# Designing a minibinder for spore protein SP21

A tryptophan juts from a loop near the start of SP21, a spore protein from Desulfovibrionaceae, offering a broad ring to pack against. A helix and a sheet complete the site. The starting minibinder meets these surfaces with two helices and a short strand.

Target: MAKLNWNPWMGLADMKAELERVLAEAARRGRAPSAVSEKAYFWAPAADVLETAEAFVITMELPGVEREDVAVEVKTRTLWVYGERAFVKLGEGEGVYHSLERSYGPFARRFALPKGVDRGGVTAVFRNGLLEITLPKESPEARRRRIPIY

Starting binder: GLGPNEVPVFQEPSPEELEAFKELMKHAREVIKKLGVENVEEFEKFARDVIWLLLMRARRRAAKAQ

A model of the two together, with the target as the first chain:
Amino acid sequence: MAKLNWNPWMGLADMKAELERVLAEAARRGRAPSAVSEKAYFWAPAADVLETAEAFVITMELPGVEREDVAVEVKTRTLWVYGERAFVKLGEGEGVYHSLERSYGPFARRFALPKGVDRGGVTAVFRNGLLEITLPKESPEARRRRIPIY
Amino acid sequence: GLGPNEVPVFQEPSPEELEAFKELMKHAREVIKKLGVENVEEFEKFARDVIWLLLMRARRRAAKAQ
């Protein structure tokens, strides 16, 4: 994987300000962030998880999201899918929305990684508004390679 | 890895990202204290998720710009 040249400290002040705003809004609503809470900061795309003999496959609905606006992060026990769906704002005279039911802005989903996933082999493909993430299972051969050779 | 429809898959946060996470969590705890919420633990869990999303969004935007 190519090494990304970026410095998270460059945007820290902006991230602090956004974090304060999000926390203040949650507190103002008087709700504890919970599993049943409204999606106040980000929306959660619908997804299916399929298990086959060789892999777990996540299929996620992201219509209207650009491929460059979605990414996957694999951690030790979790997988994050995150990105952004742009909202088209209208200027004066360009029209009027009569109904807004779609979620826009930042989105995320977190998945628990089952045991036996080959984390280095995780891939993701985006086509026709569907994100397909393949989490291959460890092969018996890969498992044996972790045992010292004498 | 196939080309044109591929989405980036990041494997680990960098040491710099981990340090930024710690600083943002320190800030979040200060803000939560000032807000006087009753459910501090739940707000800290929420804050952790928000912080990771902010950092991952920044990483994605930096990758897109390169």
């Amino acid at each position: 994987m190519a090494k990304l040249n970026w410095n998270p400290w460059m945007g820290l002040a902006d991230m602090k300000a956004e974090l304060e705003r999000v926390l203040a809004e949650a507190a103002r609503r008087g709700r504890a962030p919970s599993a049943v809470s409204e999606k106040a900061y980000f929306w959660a795309p619908a997804a299916d998880v399929l298990e086959t003999a060789e892999a777990f496959v996540i299929t996620m609905e992201l219509p209207g999201v650009e491929r460059e606006d979605v990414a996957v992060e694999v951690k030790t026990r979790t997988l994050w899918v995150y990105g952004e769906r742009a909202f088209v704002k209208l200027g004066e005279g360009e029209g009027v929305y009569h109904s807004l039911e779609r979620s826009y802005g930042p989105f995320a989903r977190r998945f628990a990684l089952p045991k036996g996933v080959d984390r280095g082999g995780v891939t993701a493909v985006f086509r026709n508004g569907l994100l397909e993430i393949t989490l291959p299972k460890e092969s018996p051969e890969a498992r044996r390679r972790r045992i010292p050779i004498y | 890895g196939l080309g044109p429809n591929e989405v980036p898959v990041f494997q680990e946060p960098s040491p710099e990202e981990l340090e930024a996470f710690k600083e943002l969590m320190k800030h979040a705890r200060e803000v939560i204290k000032k807000l006087g919420v009753e459910n501090v633990e739940e707000f800290e869990k929420f804050a952790r998720d928000v912080i990771w999303l902010l950092l991952m969004r920044a990483r994605r935007r930096a990758a897109k710009a390169q």

The structures and effects on binding described here are a prediction model's informed guesses, and none has been measured.

Each round alters the template, meaning the best design so far. Substitutions and numbered positions refer to the binder, while residues with three-letter names belong to the target unless called the binder's.

## The sheet and its edge

In round 1, predicted binding with N5D, V50I and L53Y worsens sharply. Leucine at 53 nestles among Tyr41, Phe42, Trp80 and Ala108, whereas tyrosine only grazes Glu84 and Pro106. Position 50 loses Tyr41, and positions 5 and 7 lose backbone hydrogen bonds to Phe126 and Ala124. The damage is too widespread to pin on one substitution.

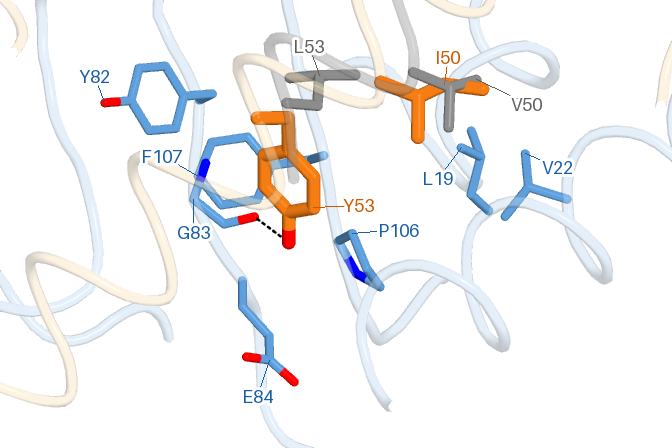
L53Y and V50I near Leu19, Val22, Glu84 and Pro106, with old side chains gray, new ones orange and target residues blue. Dashes in these pictures mark polar contacts in a single prediction; the text goes by what most predictions agree on, which may be fewer bonds.

If you make V9L and F10N in round 2, predicted binding goes down. Leucine at 9 keeps Val72 but loses Val122 and Thr123. Asparagine at 10 hydrogen-bonds to Tyr82, yet gives up Ala71 and a backbone bond to Val74. Valine and phenylalanine both suit strands, so their replacements probably pair less well with the sheet's edge.

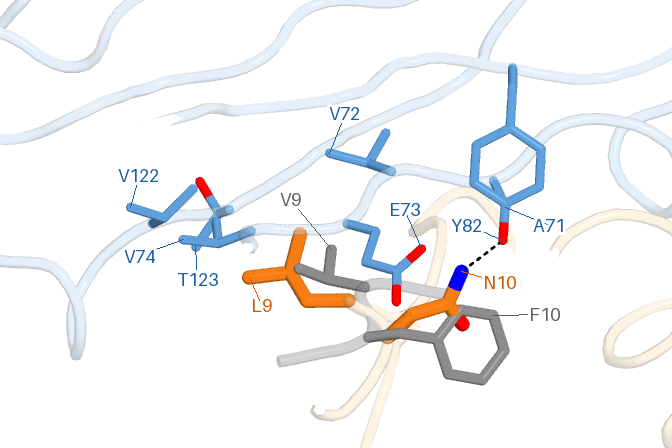
V9L and F10N beside Ala71, Val72, Val74 and Val122.

Round 3's H27F, V50I and R60L are predicted to be beneficial. Leucine at 60 gives up arginine's salt bridges to Asp69 and Glu84 but still lies against Asp69, Val70, Ala71 and Tyr82, suggesting that nonpolar packing suffices here. Phenylalanine at 27 likewise stays on Lys16 and Glu20 without histidine's hydrogen bond, and position 50 keeps its partners. All three enter the template.

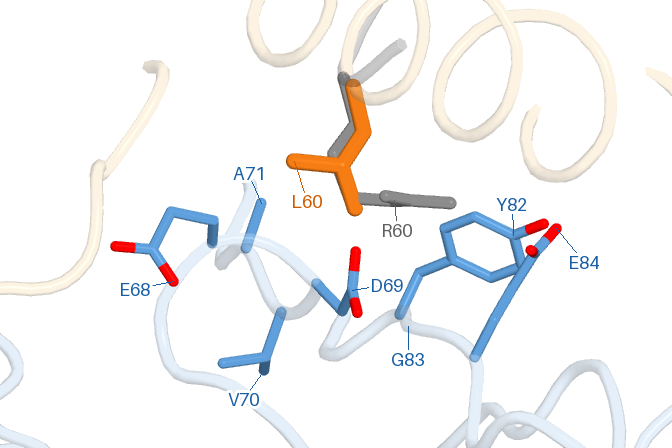
R60L among Asp69, Val70, Ala71, Tyr82 and Glu84.

Modelled binding with E6R and L53E worsens greatly in round 4. Leucine at 53 touches Phe42, Trp80, Tyr82 and Ala108, but glutamate keeps only Phe42, and burying a charge among these rings is probably costly. Position 6 trades a backbone bond to Arg67 for contacts with Thr123 and Val125.

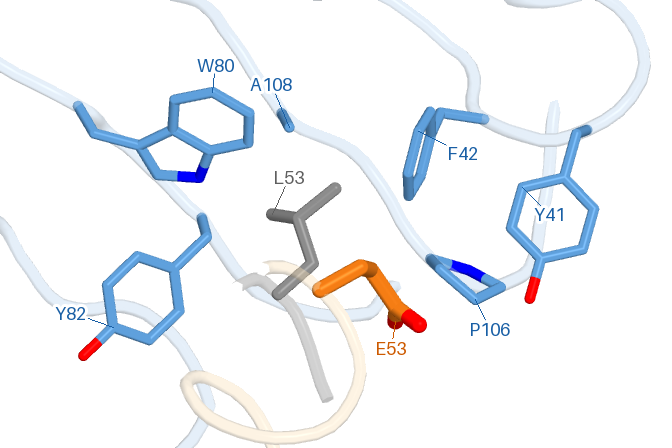
L53E facing Phe42, Trp80, Tyr82 and Ala108.

## The tryptophan loop

Make E12D, E17Y and K34E in round 5, and predicted binding stays put. Aspartate at 12 gains a backbone bond to Val74 and a salt bridge to Arg119, perhaps offset by position 34 losing its bridge to Glu20. Tyrosine at 17 rests on Trp6 and Pro8, as glutamate does. A tie leaves the template unchanged.

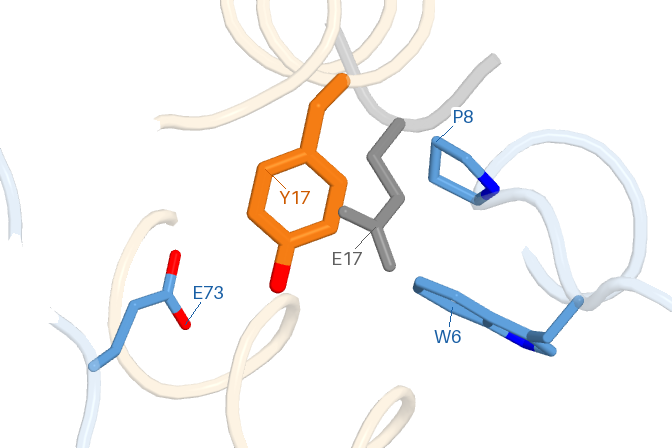
E17Y beside Trp6, Pro8 and Glu73.

In round 6, P8E and R59M are predicted to be neutral. Methionine at 59 covers Leu4 and Trp6 as arginine does, so the charge seems dispensable. Position 8 loses its backbone bond to Val72 and its neighbors slip off Ala71, while position 12 gains a bond to Val74.

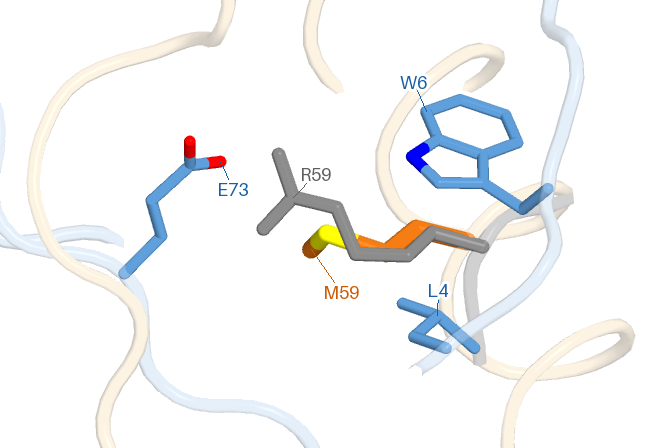
R59M near Leu4, Trp6 and Glu73.

## The target's helix and the aromatic patch

Computed binding with P4V and A28V worsens in round 7. Valine at 28 reaches Leu23 as well as Leu19, but position 32 loses Leu23 and position 50 loses Val22. The extra bulk may disturb how the helices fit together. Position 4 also loses its backbone bond to Arg67.

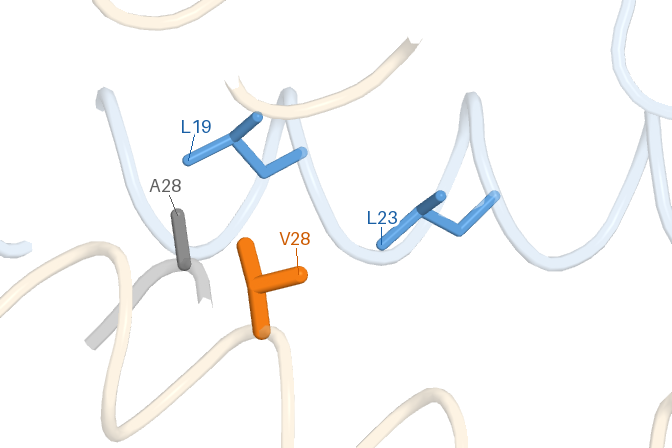
A28V against Leu19 and Leu23.

If you make F27E and F43L in round 8, expected binding is about the same. Glutamate at 27 keeps Lys16 but sits near the like-charged Glu20. Leucine at 43 merely brushes the helix, where phenylalanine covers Ala26, Ala27 and Pro33. New contacts with Leu19 and Leu23 from positions 24 and 47 may compensate.

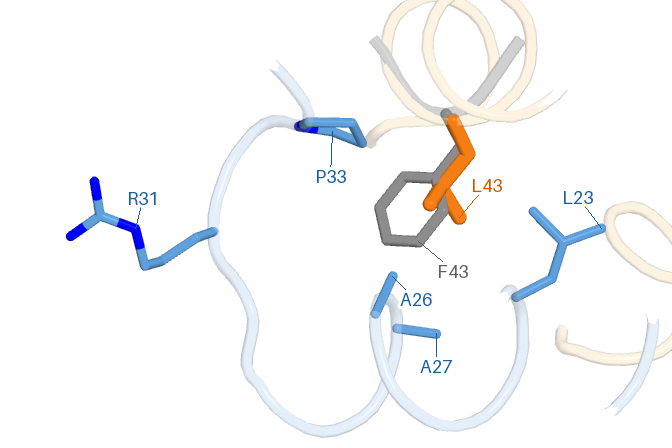
F43L near Leu23, Ala26, Ala27 and Pro33.

Round 9's E19L, V31A and L53V are predicted to be neutral. Leucine at 19 gains packing against Trp9, while alanine at 31 largely lets go of Glu20 and Leu23. Valine at 53 loses Ala108 but retains Phe42, Trp80 and Tyr82, so a smaller nonpolar residue appears adequate.

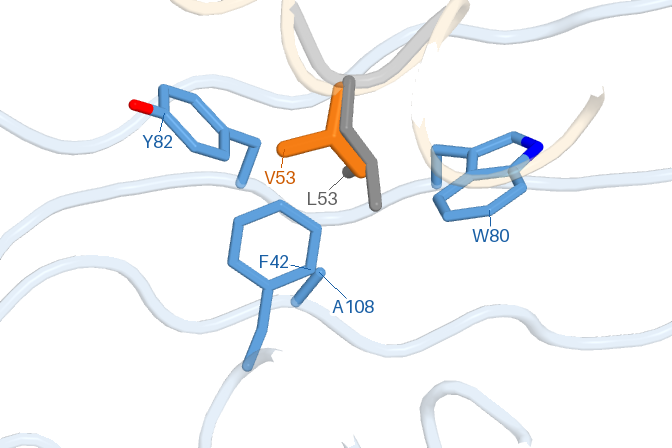
L53V among Phe42, Trp80, Tyr82 and Ala108.

## Around Trp6 and the end of the strand

Predicted binding with E12G and A58S improves in round 10. Glutamate at 12 hardly engages the target, whereas glycine makes a backbone bond to Val74. Serine at 58 keeps alanine's contact with Trp6 and adds a hydrogen bond, and the binder's Glu16 now bonds to Trp9. The Val74 bond also appears in two earlier ties, so it probably is not the whole explanation. Both substitutions join the template.

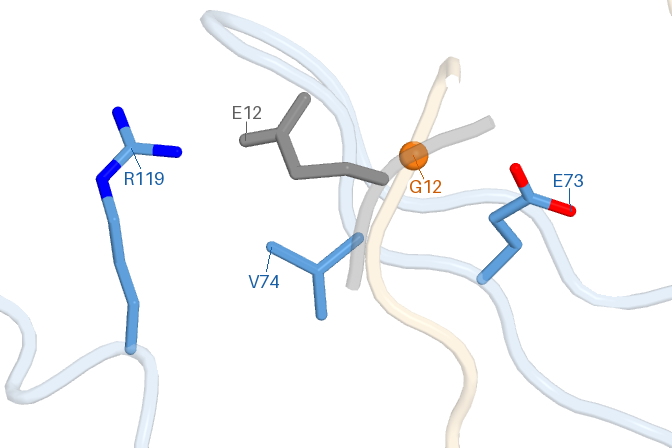
E12G beside Glu73, Val74 and Arg119.

Make E17M and F27Q in round 11, and modelled binding stays level. Methionine at 17 keeps Trp6 and Pro8 while removing a negative charge near Glu73. Glutamine at 27 exchanges contact with Glu20 for a hydrogen bond to the backbone of Lys16. Both positions seem tolerant.

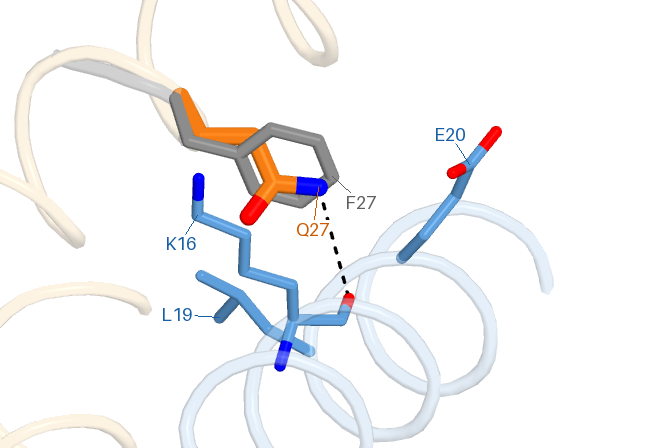
F27Q near Lys16, Leu19 and Glu20.

Applied in round 12, L54V and A62W are predicted to be neutral. Valine at 54 retains Met15 and Glu18. Tryptophan at 62 extends beyond Trp6 to Leu4 and Asn5, but positions 63 and 66 lose Leu4, so the ring may simply redistribute the packing.

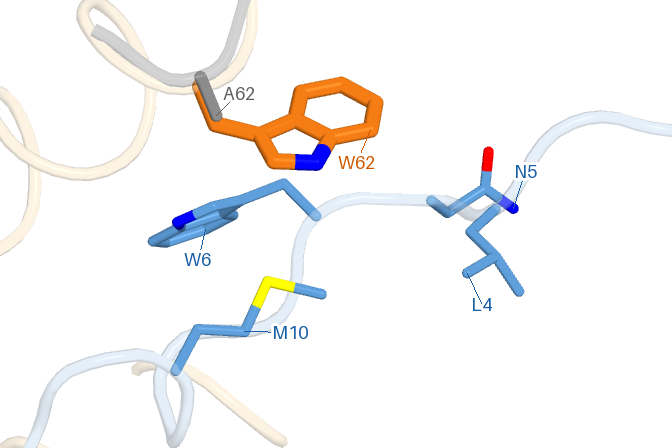
A62W alongside Leu4, Asn5 and Trp6.

## Across the sheet

In round 13, computed binding with F46D and L53Y improves. Tyrosine at 53 leaves Trp80 and Ala108, keeps Phe42, and reaches Tyr41, Tyr82, Gly83 and Pro106, hydrogen-bonding to the backbone of Gly83. The binder's Trp52 picks up Trp80, and its Arg57 bridges to Glu84. Aspartate at 46 abandons phenylalanine's broad contacts, including Val22, Leu23 and Tyr41.

L53Y also features in round 1's steep predicted drop, so its effect seems to depend on its surroundings. Removing the ring at 46 may let the helix settle differently, although neither substitution is tested alone. Both are carried forward.

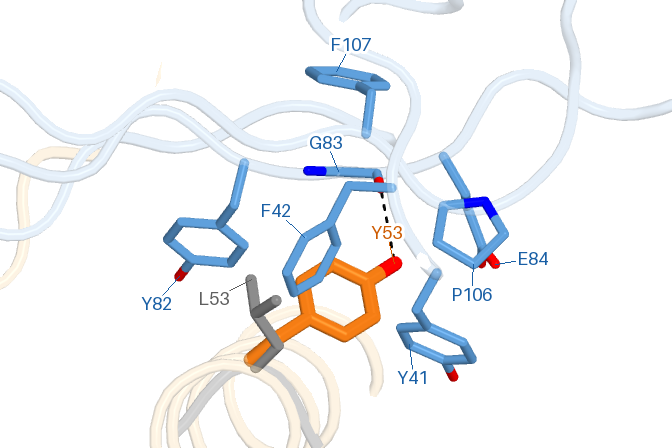
L53Y among Tyr41, Phe42, Tyr82, Gly83 and Pro106.

If you make F10K, E17Q and A28F in round 14, predicted binding falls steeply. Lysine at 10 keeps its backbone bonds but loses Ala71, and position 8 loses its bond to Val72. Glutamine at 17 only skims Trp6 and Pro8, while phenylalanine at 28 meets Leu23 instead of Leu19. Positions 10 and 28 both figure in earlier setbacks, making either a plausible cause.

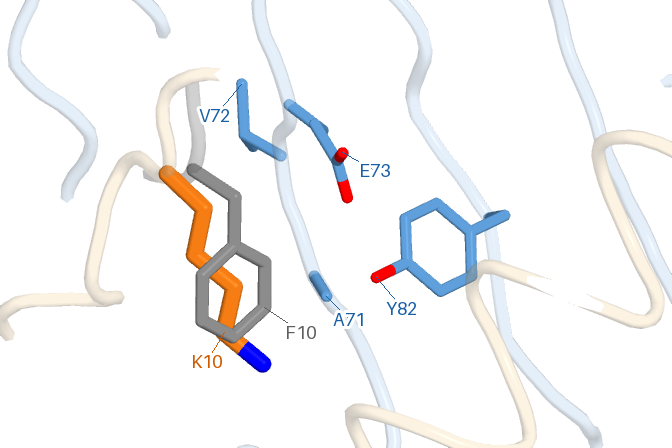
F10K beside Ala71, Val72, Glu73 and Tyr82.

## The binder's leading loop and second helix

Round 15's N5D and F43M are predicted to be neutral. Aspartate at 5 keeps the backbone bond to Phe126 and adds a salt bridge to Arg127. Methionine at 43 adds Leu23 to Ala26 and Ala27. The contacts do not explain why these additions bring no gain.

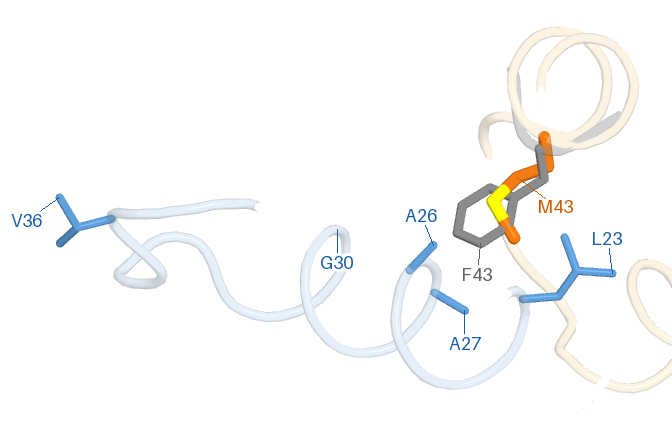
F43M against Leu23, Ala26 and Ala27.

Expected binding with P4L, L55M and A63S holds in round 16. Methionine at 55 loosens leucine's contact with Pro8 and Met15, and serine at 63 stays on Leu4. Position 4 again loses its Arg67 bond, here without evident cost, which points toward A28V as round 7's problem.

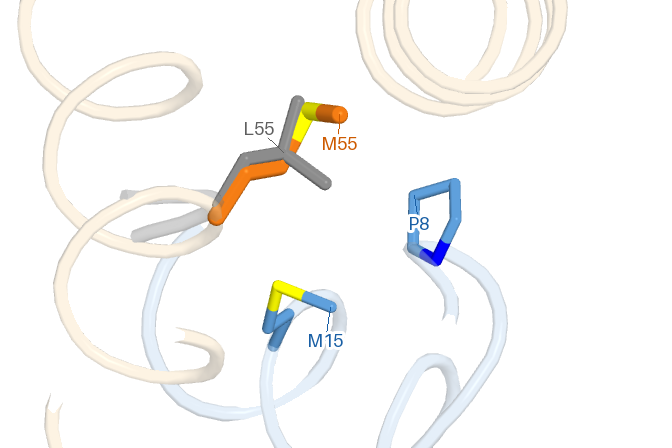
L55M near Pro8 and Met15.

## The whole interface

The best design is the template from round 13, carrying E12G, H27F, F46D, V50I, L53Y, A58S and R60L. It is predicted to bind far better than the start, and its interface is modelled with confidence.

Final binder: GLGPNEVPVFQGPSPEELEAFKELMKFAREVIKKLGVENVEEFEKDARDIIWYLLMRSRLRAAKAQ

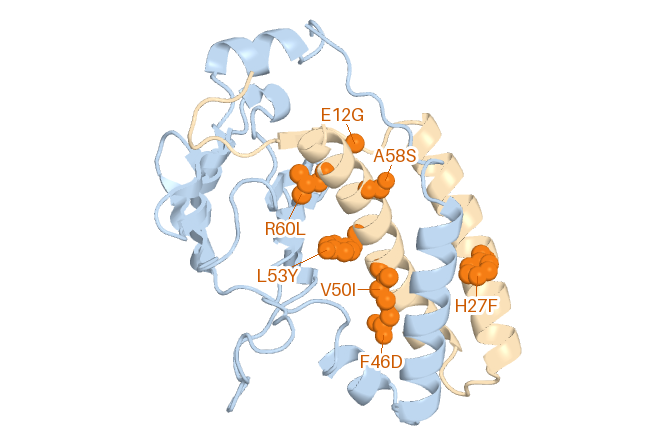
The final complex, with the target pale blue, the binder pale orange and side chains that differ from the start as orange spheres.

The predictions favor a binder that pairs its backbone with the sheet at Val72, Val74 and Ala124, using valines at 7 and 9 and phenylalanine at 10. Along Leu19 and Leu23, they favor a nonpolar face with a small alanine at 28.

On the sheet's face, they favor leucine at 60 and an uncharged packing residue at 53, with tyrosine doing best when accompanied by aspartate at 46. By Trp6, they favor a small hydrogen-bonding serine at 58, introduced together with glycine at 12. Each gain comes from a combination, so individual contributions remain uncertain.

Positions 27, 43 and 62 appear to accept varied side chains. The changes to avoid, on these predictions, are a negative charge at 53, extra bulk at 28 and a polar replacement for the ring at 10.